Researcher: The target is the pyrin domain of mouse NACHT, LRR and PYD domains-containing protein 4C: MASFFSDFGLMWYLEELNKKEFMKFKEFLKQEILQLRLKQISWTEVKKASREDLANLLLKHYEEKKAWDMTFKIFQKMNRKDLMERAGREIAG

The starting design is a 64-residue minibinder: SPEEFLRFIRRMFRSMKGRIKISKNRLHRMLIKLAKKYFPNLSKKEQENIVKEAEKELDKVLNQ

Where do they meet?

Modeller: Binder helices 1 and 2 and their connecting loop cover a hydrophobic patch around target F4, F8, M11 and W12, bordered by charged residues including D7, E52, R86 and E90. All structures and effects here are computed predictions of the interface, not measurements.

Researcher: Start with R19->Y. Does it help, hurt or do neither?

Modeller: It is predicted to be neutral, so the starting design remains the incumbent, our best so far. Binder R19, in the loop, only grazes target E16, and the mutant cannot be placed reliably.

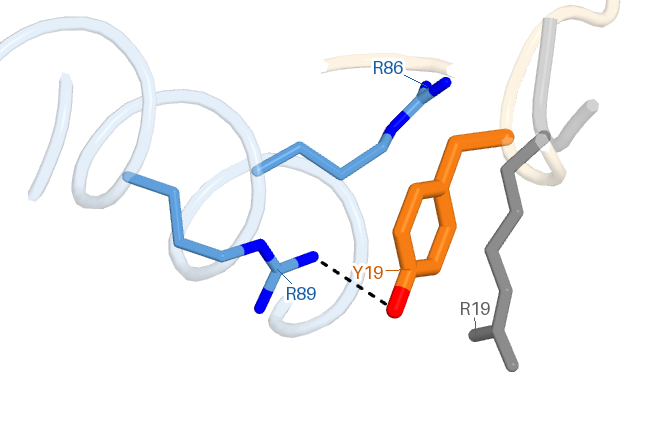
R19->Y near target R86 and R89, with the old binder overlaid on the new pose (old side chain gray, new orange, target blue). Only one of the repeated predictions is pictured each time, with dashes for its possible hydrogen bonds; the description keeps to bonds found in a majority of the models.

Researcher: What does M12->I do to binding?

Modeller: Predicted binding is about unchanged, so M12 stays. In helix 1, it sits against target F8, G9, W12 and Y13. Isoleucine trades G9 for E90, while binder I22 leaves target W12.

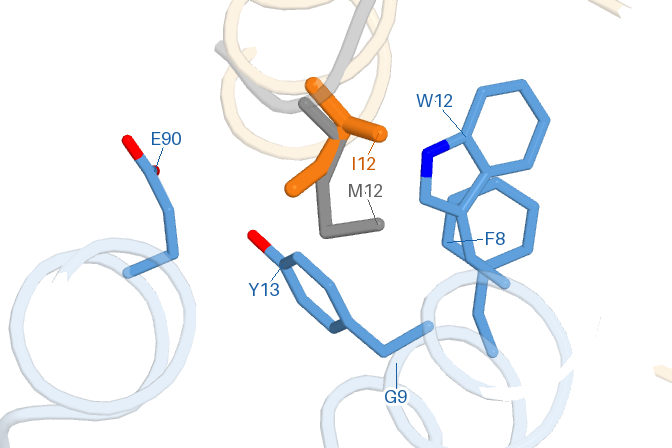
M12->I with target F8, G9, W12, Y13 and E90.

Researcher: Would F5->W compromise the hold?

Modeller: Unlikely; the modelled hold is similar, and the mutation is dropped. Either ring in helix 1 rests on target F4, and added contacts with target M1 and F4 bring no evident benefit.

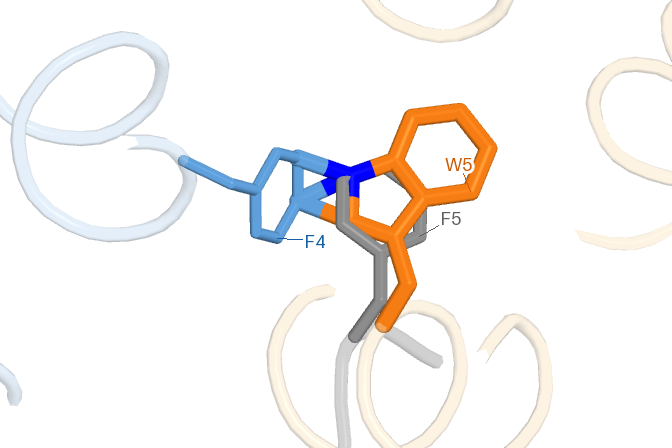
F5->W beside target F4.

Researcher: How do you rate I22->V/K33->N?

Modeller: It is predicted to hurt. The incumbent's loop residue I22 touches target W12, and its K33, in helix 2, forms a salt bridge with target E52. Shortening one or neutralizing the other could be responsible, but the new pose is uncertain.

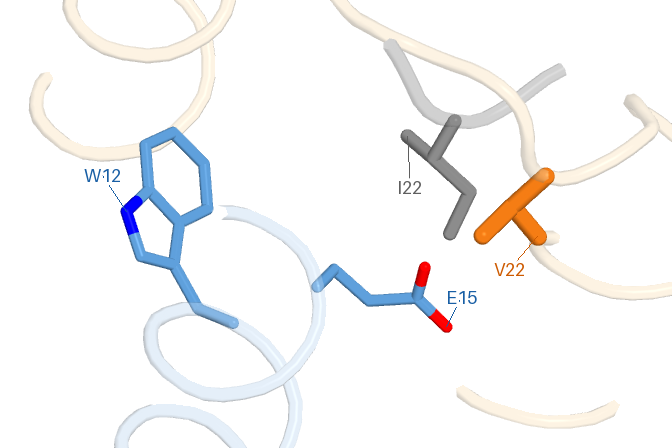
I22->V with target W12 and E15.

Researcher: What follows from P2->V/M12->F/S15->R?

Modeller: Computed binding hardly moves, so the incumbent stands. Binder position 2 makes no lasting contact either way. F12 keeps the target's aromatic contacts and adds E90. R15 swaps serine's contact with target R86 for a salt bridge to E90, but approaches the like-charged R89, so gains and costs may cancel.

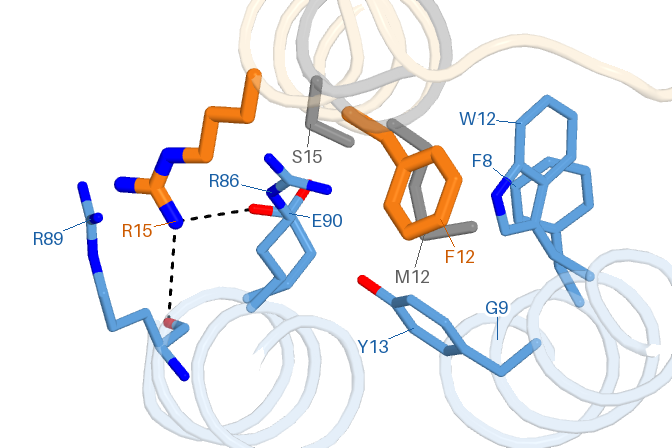
M12->F/S15->R with target F8, W12, Y13, R86, R89 and E90.

Researcher: Would S15->R alone loosen the hold?

Modeller: Yes, that is the prediction. There is no trustworthy pose to explain it, though repulsion from target R86 or R89 is plausible.

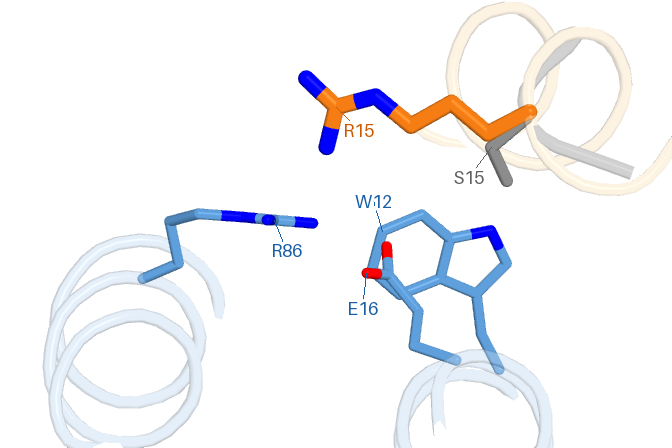
S15->R near target W12, E16 and R86, with the old binder overlaid on the new pose.

Researcher: Does M12->F/M16->Q help or hurt?

Modeller: It is predicted to help, and becomes the incumbent. Binder F12 lies against target F8, W12, Y13 and I91. One turn along, M16 had packed against target W12, E16 and R86; glutamine's amide now hydrogen-bonds to W12, Y13, R86 and E90, which seems to suit this polar edge.

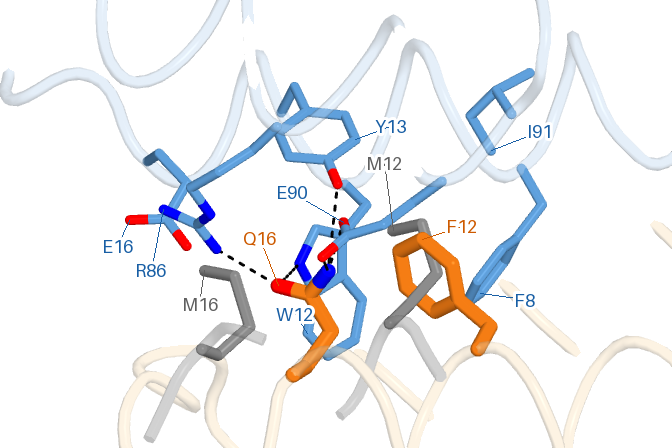
M12->F/M16->Q with target F8, W12, Y13, R86, E90 and I91.

Researcher: What happens with the reversion Q16->M?

Modeller: Predicted binding stays level, and Q16 is retained. Methionine keeps the contact with target W12 but loses the hydrogen bonds. That suggests F12 supplies much of the previous gain, which S15->R may have masked earlier.

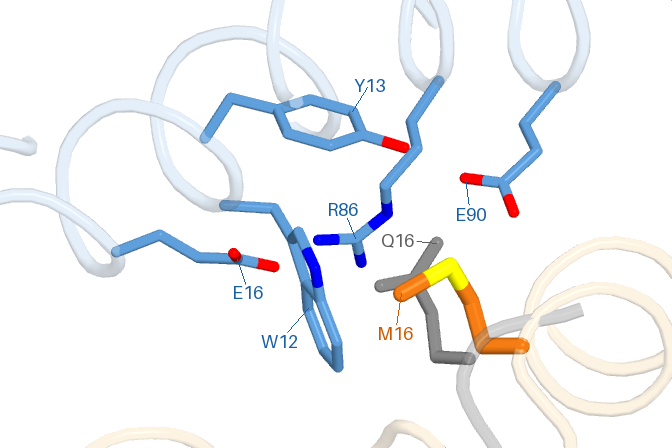
Q16->M with target W12, Y13, E16, R86 and E90.

Researcher: Would R19->Y/L34->N/Y38->H compromise the hold?

Modeller: Unlikely; the modelled hold tightens greatly, and all three carry forward. Binder Y19 rests on target R86 without the like charge that arginine brought. In helix 2, N34 keeps target D7 and F8 but gives up M11, while H38 keeps target F4 and the D7 hydrogen bond but leaves S3. Relieved repulsion may contribute, yet R19->Y was neutral in the starting design, so no single mutation earns the credit.

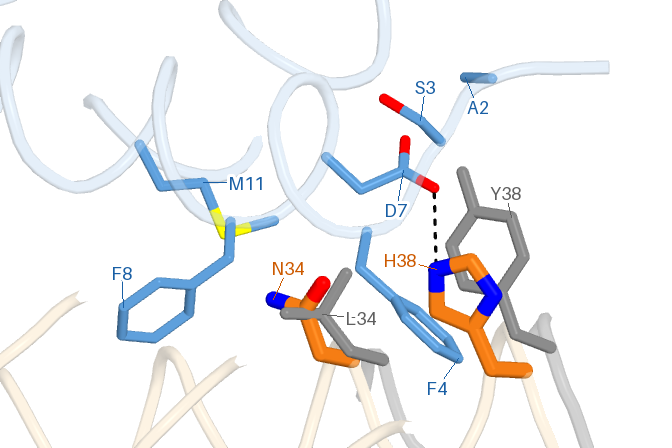
L34->N/Y38->H with target S3, F4, D7, F8 and M11.

Researcher: How does K37->N rate?

Modeller: It hurts in the prediction. Binder K37, in helix 2, forms a salt bridge with target D7. Asparagine hydrogen-bonds to target D7 and N56, apparently a poor substitute, and the bridge from binder R29 to target E52 also disappears.

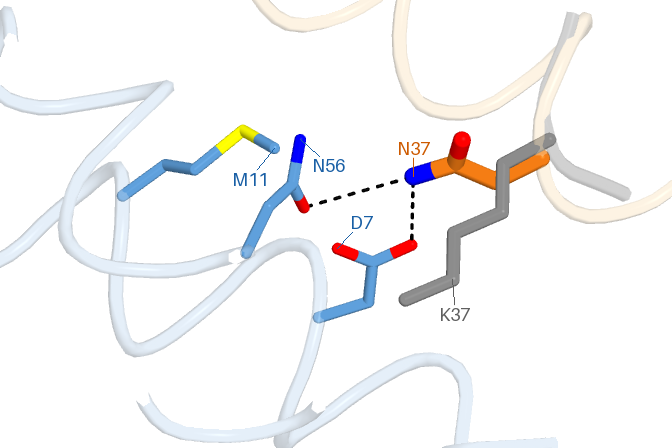
K37->N with target D7, M11 and N56.

Researcher: What is the consequence of S15->R/K33->H/L58->Y?

Modeller: Binding is expected to weaken. Binder R15 again pairs with target E90 while approaching R89. H33 replaces lysine's salt bridge to target D53 with a hydrogen bond to N56. Y58, in helix 3, newly reaches target W12, which binder I20 leaves. The blame cannot be separated.

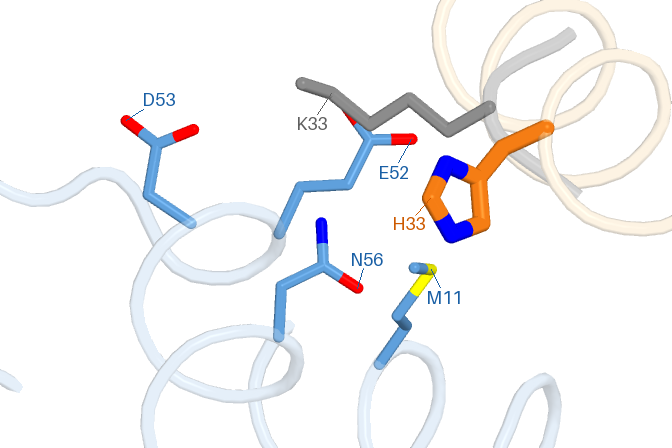
K33->H with target M11, E52, D53 and N56.

Researcher: Would F12->H weaken the grip?

Modeller: Unlikely; the predicted grip tightens slightly, making this the incumbent. Histidine gives up target F5, G9 and Y13, keeps F8 and W12, and hydrogen-bonds to E90. A polar ring may suit this boundary between aromatic and charged surface.

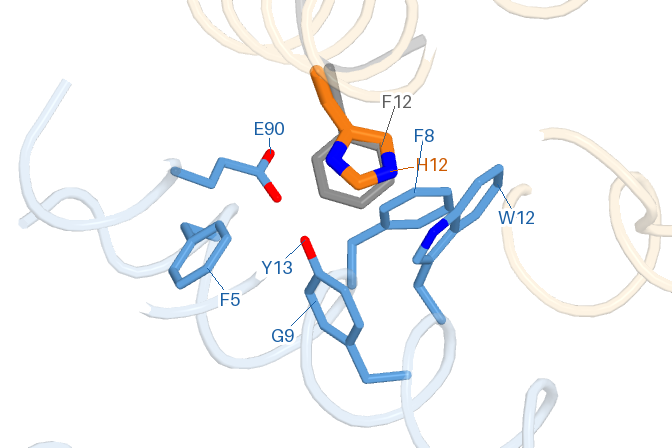
F12->H with target F5, F8, G9, W12, Y13 and E90.

Researcher: Is M30->R/K37->E helpful, harmful or neutral?

Modeller: Very harmful, by the prediction, with no dependable pose. Binder M30, in helix 2, nestles among target F8, M11, W12 and E52. Arginine would bring charge into a largely hydrophobic spot, and binder E37 would face the acidic target D7. Either could be costly.

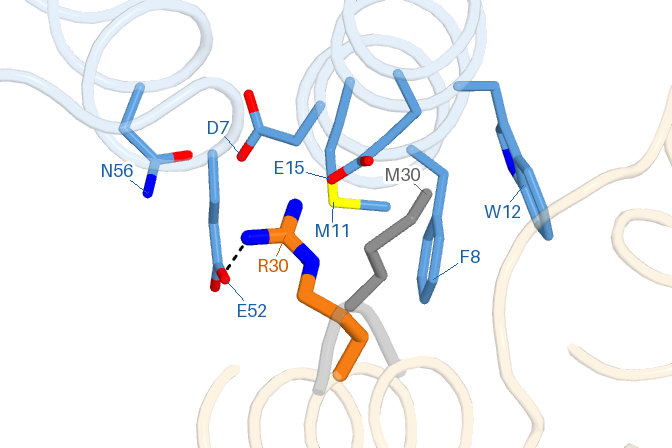
M30->R with target F8, M11, W12 and E52.

Researcher: How does S15->H/N34->I affect binding?

Modeller: Computed binding is much the same, so neither is kept. Binder S15 only brushes target E90, whereas histidine contacts R89, E90 and the backbone of R86. I34 exchanges a hydrogen bond to the target F8 backbone for packing against M11.

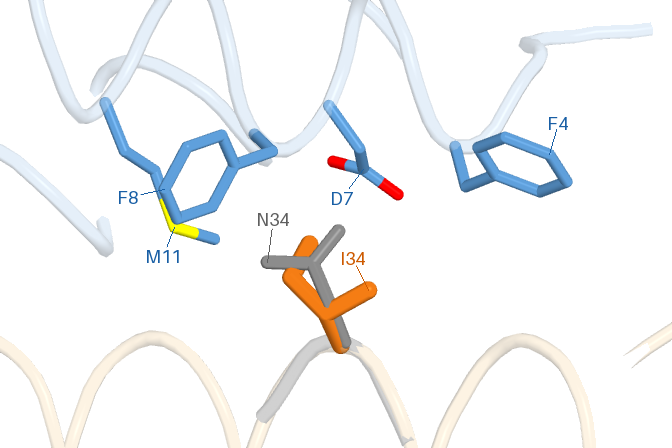
N34->I with target F4, D7, F8 and M11.

Researcher: Would Q16->I/R29->Y/L31->M compromise the hold?

Modeller: Yes, severely in the prediction. Isoleucine cannot make binder Q16's side-chain hydrogen bonds, tyrosine cannot form R29's salt bridge to target E52, and methionine alters a contact with target F8. Since Q16->M was tolerated, lost hydrogen bonds alone seem insufficient, and the pose is too uncertain to say more.

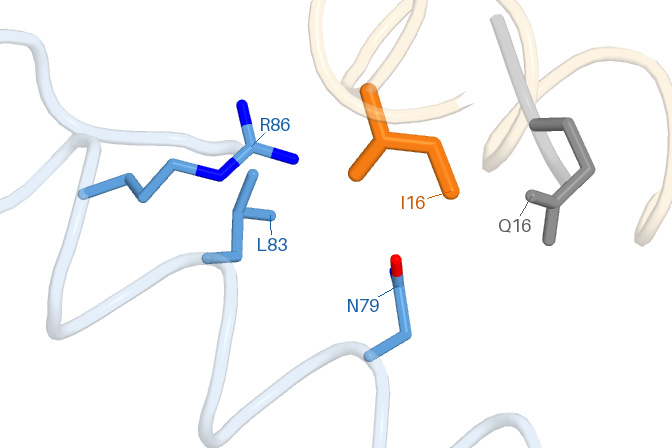
Q16->I near target N79, L83 and R86, with the old binder overlaid on the new pose.

Researcher: What is the verdict on I22->Y?

Modeller: It is predicted to hurt badly. Tyrosine still touches target W12, adding a hydrogen bond to its backbone and contact with E15. However, binder F5 and F8 lose target F4, and binder L27 loses target F8. The bulkier loop residue may shift the binder's seating.

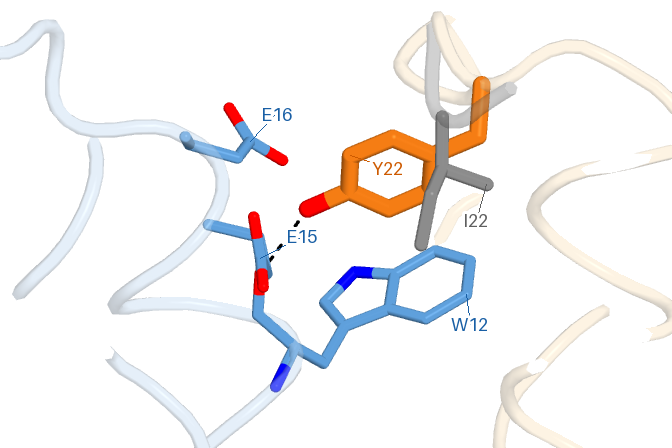
I22->Y with target W12, E15 and E16.

Researcher: What does I9->L do to binding?

Modeller: Predicted binding strengthens, and the mutation is kept. Both side chains reach target F8 from helix 1, but with leucine, binder F13 also touches that ring. The different branching may let the helix settle more snugly.

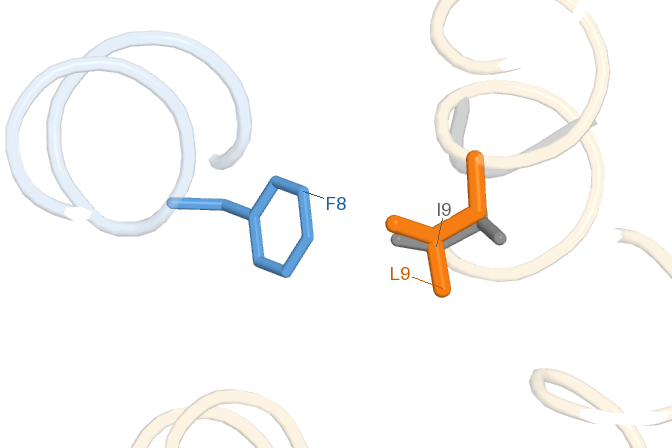
I9->L beside target F8.

Researcher: Which design is best overall?

Modeller: The one carrying I9->L/M12->H/M16->Q/R19->Y/L34->N/Y38->H. Its interface is confidently modelled, and it is predicted to bind far better than the start: SPEEFLRFLRRHFRSQKGYIKISKNRLHRMLIKNAKKHFPNLSKKEQENIVKEAEKELDKVLNQ

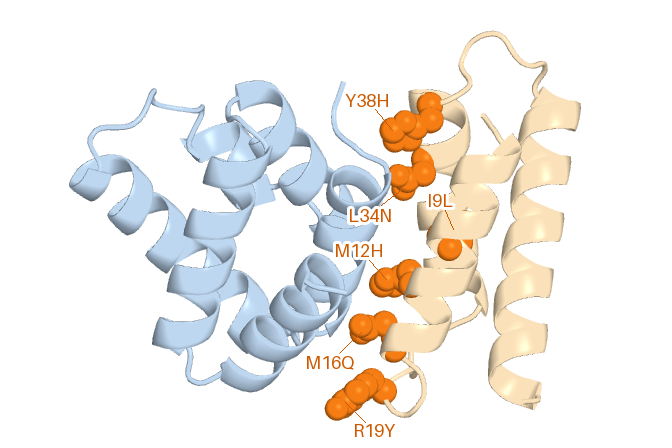
The final complex, with the target pale blue, the binder pale orange and the changed side chains as orange spheres.

Researcher: So what does this target want from a binder?

Modeller: The predictions favor close hydrophobic packing: binder L9, F13, L27, M30 and L31 around target F8, binder I20 and I22 on target W12, and binder F5, F8 and F39 on target F4. Binder position 12 does best with a ring, histidine slightly ahead of phenylalanine, while 16 accepts glutamine or methionine. Binder Y19, N34 and H38 are favored as a set. Along helix 2, positive side chains at 29, 33 and 37 complement target E52, D53 and D7, with the clearest evidence at 37.

The predictions argue against arginine at binder position 15, tyrosine at 22 and removing the positive charge at 37. Less certainly, they also disfavor putting a charge at 30, within the hydrophobic patch.